# Interface mutations in a nanobody designed against an AbiEi antitoxin

Target, a Burkholderiales transcriptional regulator (AbiEi antitoxin, type IV toxin-antitoxin system): MRKGQGMKKNSSQIVLDAVNEQHAAQKIATRETLEVATGLKRSVLDDRLAVLVDRGEIWRVKAGVFMPAPTFAPPRAVSVTMLPGGATKVEIGDHCLELTPAEARMLAKTIRGHAQEFDRIEAE

Starting nanobody: QVQLQESGGGLVQAGGSLKLSCTASGLTSGIIQMGWFRQIARKKREFVASIRLSGGPANYLDSVKGRFIISRDDAKNTLYLQMNSLKPEDTAVYYCAAQERPSKGYSDGGITYWGQGTQVTVSS

Here is the predicted structure of the unmutated complex.
Amino acid sequence: MRKGQGMKKNSSQIVLDAVNEQHAAQKIATRETLEVATGLKRSVLDDRLAVLVDRGEIWRVKAGVFMPAPTFAPPRAVSVTMLPGGATKVEIGDHCLELTPAEARMLAKTIRGHAQEFDRIEAE
Amino acid sequence: QVQLQESGGGLVQAGGSLKLSCTASGLTSGIIQMGWFRQIARKKREFVASIRLSGGPANYLDSVKGRFIISRDDAKNTLYLQMNSLKPEDTAVYYCAAQERPSKGYSDGGITYWGQGTQVTVSS
């Protein structure tokens, strides 16, 4: 439901974000703390937790207690700009690199294969 | 019912390797994921790695990614954790876990079965 309007989170994503946030804060994610954090009714929360467990995105480690199955950290913003004179500026979060034309070409060739392989894996 | 038995723990020097095994008996088609957790002395149990039995990429705790490899032999109902480049901070009791598909009863959701644990000690 709901994806055609862009920026809204669905309720499963709201719950997953709460589990991840509580885990990152070194708190125990419980049904009770998740209910408070999400504002969802208990029955809606329980249904979403079951969906997340079934998809393997979280673990129910004991009754009412959940932990994420973490993968990568959320992505930082990435931008690439061609500067006057031909250098390339790469910005990732707070880090900035200035590359020569040769370095930019070498990076592009090297990293392109990684992105293509990642796309193949996610299709499975 | 479902019983999990870990083996392969022991004492190893930093930089060394160990391979943990978890033999499962009584598994049903209702088990949807298996994984490894660890408990450092006097701390809460933490997620290490997991796989979904339906397939897809494994999930790893960020600090072990690239060093640990989870795998499964379906024919032997055995889960493995290959641990490479071990560090003293990897010292813990390692537990095998199997997650049952969540049921309709929210309070009882899917049960997680745990092994007894195997000690891994990494000396510096």

The site centered on target Trp59, in a strand flanked by a helix bearing Ala50, Val53 and Asp54. Binder Gln33, Phe37, Phe47, Ser50, Ala97, Gln99 and Thr112 surrounded this tryptophan. Numbering is sequential along each chain, with no antibody scheme applied.

All structures were computer models, and all outcomes were predicted from them rather than measured. Each step mutated the best binder so far, called the reference.

## 1. Positions 33 and 108

Mutating glutamine 33 to serine and aspartate 108 to valine was predicted to destabilize the complex. Gln33 had hydrogen-bonded to target Trp59 and the Ile58 backbone, while Asp108 had only grazed target Arg60. The variant could not be placed reliably, leaving the cause unresolved, and the starting design remained the reference.

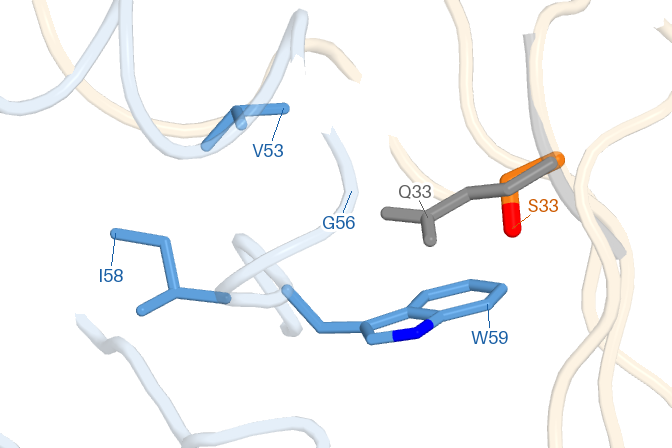
Glutamine 33 (gray) to serine (orange), overlaid on the reference pose, with target Ile58 and Trp59 in blue. The close-ups each come from a single predicted structure, whose polar contacts are dashed; the description keeps to bonds found in a majority of the models.

## 2. Positions 32 and 102

With isoleucine 32 changed to valine and proline 102 to leucine, computed binding rose sharply. Val32 largely withdrew from target Val53 and Asp54. In CDR3, Leu102 kept proline's packing against target Ala50 and Val53, exchanging Asp54 for Leu49 and Arg60. Its longer nonpolar side chain may have fitted the helix better, although neither mutation was tested alone. A hydrogen bond from binder Asn59 to the target Gly56 backbone appeared, and one from binder Arg52 to the target Arg55 backbone disappeared. Both mutations were kept.

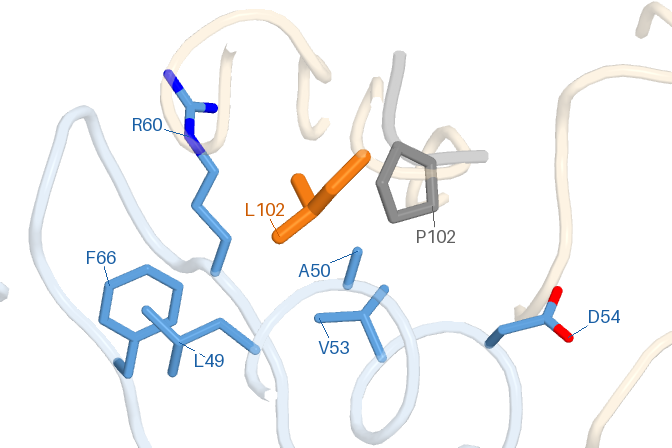
Proline 102 to leucine, beside target Leu49, Ala50, Val53 and Arg60.

## 3. Positions 99 and 102

Glutamine 99 to tryptophan, with leucine 102 to methionine, was strongly disfavored by the calculation and discarded. Gln99 had lain against target Val53 and Trp59 and hydrogen-bonded to the Arg60 backbone. A bulky indole might not fit there, and methionine might disturb leucine's helix contacts, but no dependable model emerged to show either.

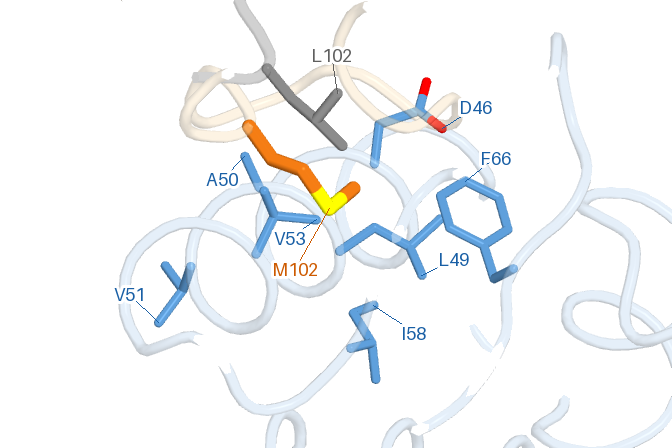
Leucine 102 to methionine, overlaid on the reference pose near target Leu49, Ala50 and Val53.

## 4. Positions 35 and 52

Changing glycine 35 to tyrosine and arginine 52 to isoleucine lowered computed binding steeply, so the reference stood. Gly35 had just reached target Trp59, and Arg52 had rested on target Arg55 and Gly56. The variant's placement was uncertain; crowding by tyrosine and loss of arginine's reach were both plausible causes.

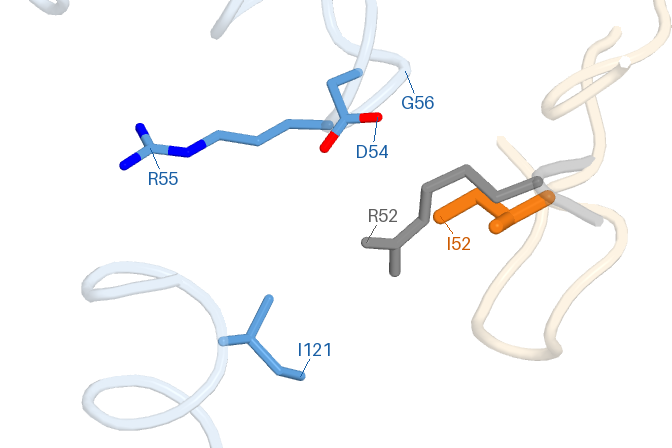
Arginine 52 to isoleucine, overlaid on the reference pose near target Asp54, Arg55 and Gly56.

## 5. Positions 59 and 108

Asparagine 59 to glutamate and aspartate 108 to glutamate were together predicted to destabilize the complex severely, and were dropped. Binder Asn59 had bonded to the target Gly56 backbone and contacted Ala69. In this reference, Asp108 formed a salt bridge with target Arg31 and hydrogen bonds with Arg60 and Gly64. Such bonds depend on distance, so longer side chains may have disrupted them, though the new geometry was unresolved.

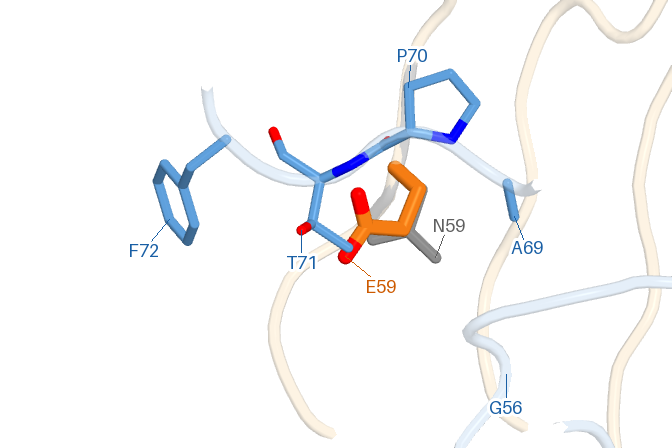
Asparagine 59 to glutamate, overlaid on the reference pose near target Gly56 and Ala69.

## 6. Positions 35 and 110

When glycine 35 to tyrosine was paired with glycine 110 to histidine, computed binding fell far below the reference, which was retained. Gly35 had sat at the edge of target Trp59, and the Gly110 backbone had bonded to target Arg60. Neither Tyr35 variant yielded a reliable complex, suggesting too little room for a ring at position 35, although both carried a second mutation.

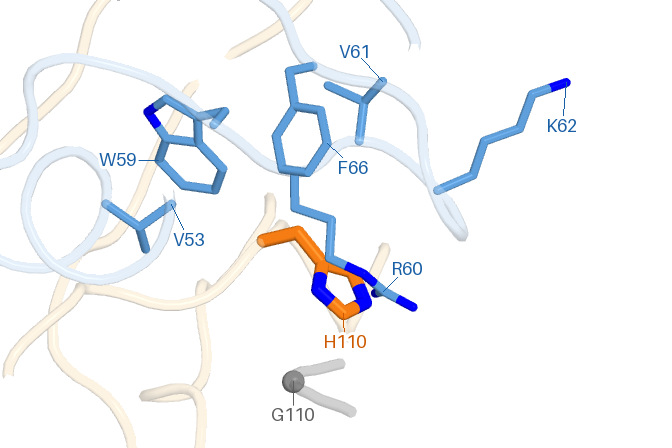
Glycine 110 to histidine, overlaid on the reference pose near target Val53, Trp59 and Arg60.

## 7. Positions 102 and 104

Leucine 102 to glycine plus lysine 104 to aspartate was heavily disfavored by the calculation and set aside. Glycine removed the side chain that had covered target Leu49, Ala50 and Val53, while aspartate put negative charge where Lys104 had skimmed target Asp47. Without a trustworthy structure, lost packing and charge repulsion remained inferences.

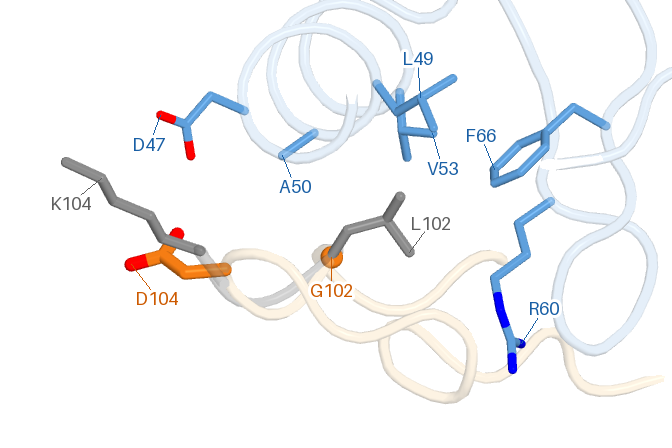
Leucine 102 to glycine and lysine 104 to aspartate, overlaid on the reference pose near target Asp47, Ala50 and Val53.

## 8. Positions 97 and 101

After mutation of alanine 97 to arginine and arginine 101 to leucine, computed binding dropped sharply, and neither was kept. Ala97 had nestled against target Trp59, where a long, charged residue would probably fit poorly. Leucine also could not replace the Arg101 salt bridge to target Asp54. The new contacts could not be established.

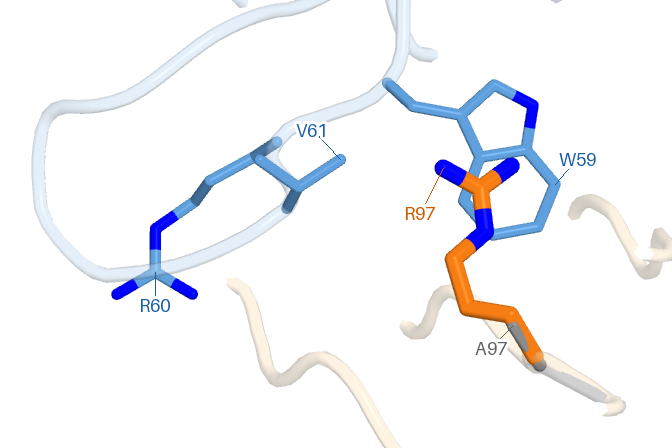
Alanine 97 to arginine, overlaid on the reference pose near target Trp59, Arg60 and Val61.

## 9. Positions 110 and 111

Glycine 110 to asparagine and isoleucine 111 to leucine left computed binding essentially unchanged. Position 110 lost its backbone bond to target Arg60, but binder Ser107 and Gly109 gained such bonds. Binder Gln99 and Leu111 now packed against that arginine, which Ile111 had only brushed, while binder Asp108 lost its salt bridge to target Arg31. Gains and losses apparently balanced, and the reference stayed.

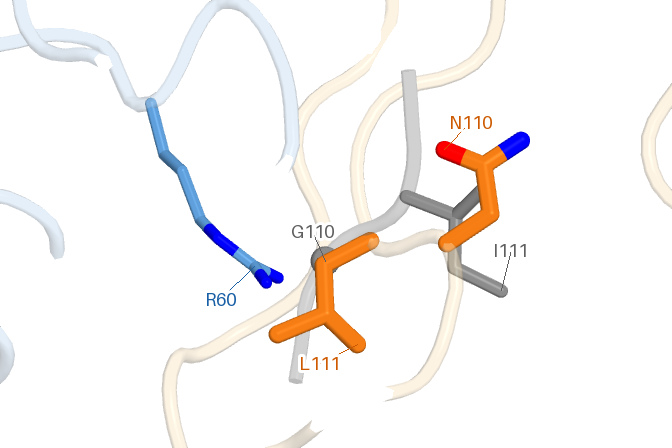
Glycine 110 to asparagine and isoleucine 111 to leucine, beside target Arg60.

## 10. Positions 50 and 99

Serine 50 to alanine, combined with glutamine 99 to aspartate, was predicted to destabilize the complex greatly and was rejected. Both original residues had contacted target Trp59. Shorter, charged aspartate might miss glutamine's bond to the target Arg60 backbone and be costly to bury, but the variant's position was uncertain, and alanine may also have contributed.

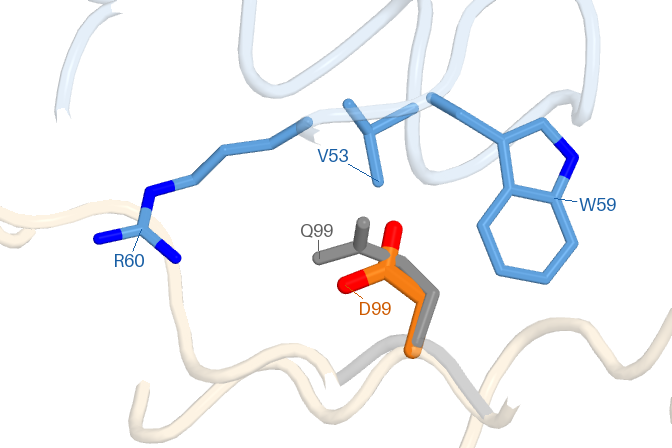
Glutamine 99 to aspartate, overlaid on the reference pose near target Val53, Trp59 and Arg60.

## 11. Positions 106 and 110

Mutating tyrosine 106 to serine and glycine 110 to tyrosine was predicted to stabilize the complex. Tyr106 had lacked a consistent contact, whereas Ser106 hydrogen-bonded to target Asp46. Tyr110 kept the backbone bond to target Arg60, covered Ala50, Val53 and Asp54, and hydrogen-bonded to Asp54 and the Ala50 backbone. A hydroxyl-bearing ring seemed suited to this partly nonpolar, partly acidic surface.

Binder Leu102 gave up its packing on the helix, while binder Ser107 gained contacts with target Asp46, Arg60 and Phe66. The benefit may therefore have involved much of the loop. This variant became the reference.

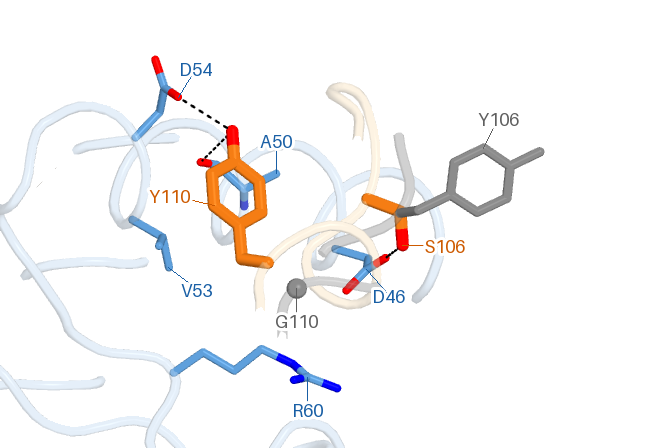
Tyrosine 106 to serine and glycine 110 to tyrosine, beside target Asp46, Ala50, Val53 and Asp54.

## 12. Positions 33 and 58

Glutamine 33 to serine, now with alanine 58 to proline, was favored by the calculation, and both were carried forward. Ser33 still touched target Trp59 but lacked glutamine's hydrogen bonds. Pro58 lost alanine's marginal contact with target Phe72, which binder Lys65 also left. These contacts did not explain the gain; proline may have stiffened CDR2. The contrast with step 1 suggested that the partner mutation or the surrounding sequence mattered.

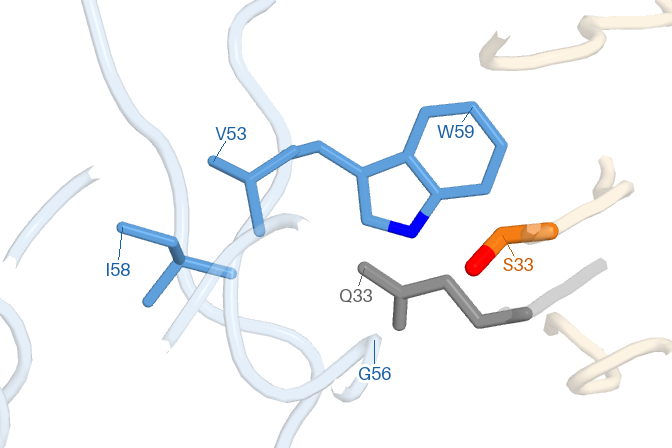
Glutamine 33 to serine, beside target Ile58 and Trp59.

## 13. Positions 34 and 101

Methionine 34 to leucine with arginine 101 to histidine sent computed binding far down, leaving the reference in place. Met34 had scarcely touched target Trp59, whereas Arg101 had paired with target Asp54. Shorter and mostly neutral, histidine probably could not sustain that salt bridge. This agreed with step 8, although the complex was again poorly defined and the second mutation could have mattered.

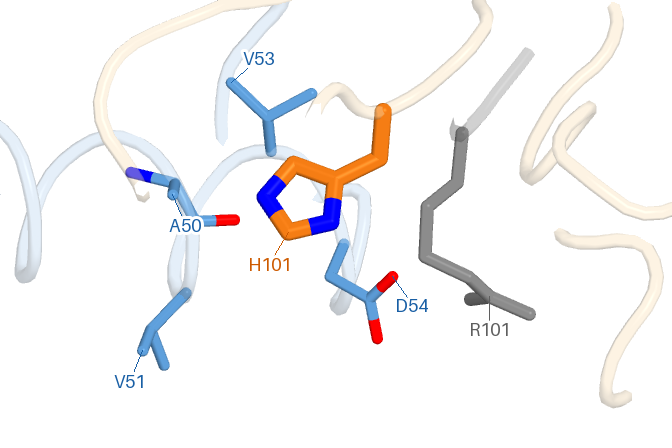
Arginine 101 to histidine, overlaid on the reference pose near target Ala50 and Asp54.

## 14. Positions 105 and 110

Glycine 105 to histidine and tyrosine 110 to leucine were strongly disfavored by the calculation and not adopted. Leucine lacked the ring and hydroxyl that Tyr110 had presented to the target helix, and histidine added bulk where Gly105 had lightly touched target Asp47 and Ala50. No reliable arrangement emerged to distinguish these explanations.

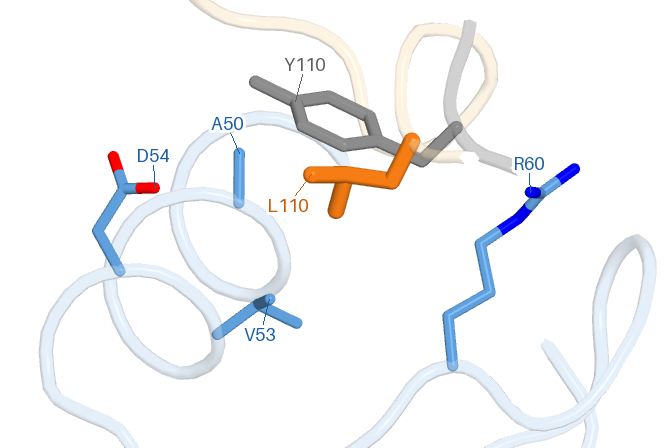
Tyrosine 110 to leucine, beside target Ala50, Val53, Asp54 and Arg60.

## 15. Positions 106 and 110

With serine 106 changed to lysine and tyrosine 110 to lysine, computed binding went down. Neither lysine paired with the target acids, Asp46 and Asp54, that their predecessors had engaged; both merely grazed Arg60. Binder Ser107 also lost target Asp46 and Phe66. Binder Arg101 and Leu102 gained packing on the helix, apparently too little to compensate, and the reference was retained.

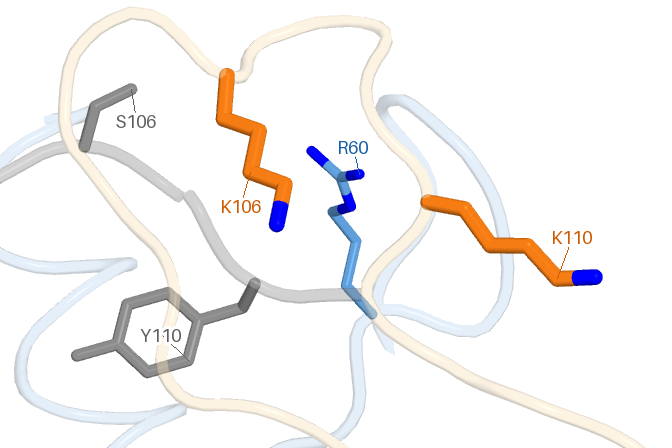
Serine 106 to lysine and tyrosine 110 to lysine near target Arg60, with the earlier binder overlaid on the new pose.

## The resulting design

The best design overall came from step 12 and carried Val32, Ser33, Pro58, Leu102, Ser106 and Tyr110. Its computed binding was far above the starting design's, and its interface was modelled with moderate confidence.

Final nanobody: QVQLQESGGGLVQAGGSLKLSCTASGLTSGIVSMGWFRQIARKKREFVASIRLSGGPPNYLDSVKGRFIISRDDAKNTLYLQMNSLKPEDTAVYYCAAQERLSKGSSDGYITYWGQGTQVTVSS

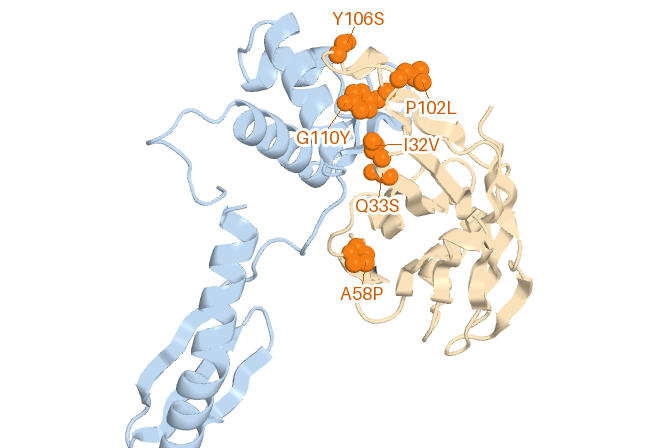
The final complex, with the target pale blue, the binder pale orange and the mutated side chains as orange spheres.

## What the predictions favored

The predictions favored enclosing target Trp59 with binder aromatics Phe37 and Phe47 and small residues at 33, 35, 50 and 97. Binder Gln99, Thr112 and Trp114 added hydrogen bonds to the target backbone at Arg60 and Val61.

Along the target helix, they favored nonpolar cover for Ala50 and Val53, supplied first by binder Leu102 and later by Tyr110. Target Asp54 was met by binder Arg101 and the Tyr110 hydroxyl, target Asp46 by binder Ser106 and Ser107, and target Arg31 and Arg60 by binder Asp108.

Because mutations came in pairs, individual preferences remained inferences. The calculations argued against bulk at binder positions 35 and 97, replacing Gln99, Arg101 or Asp108, and substituting leucine or lysine for Tyr110.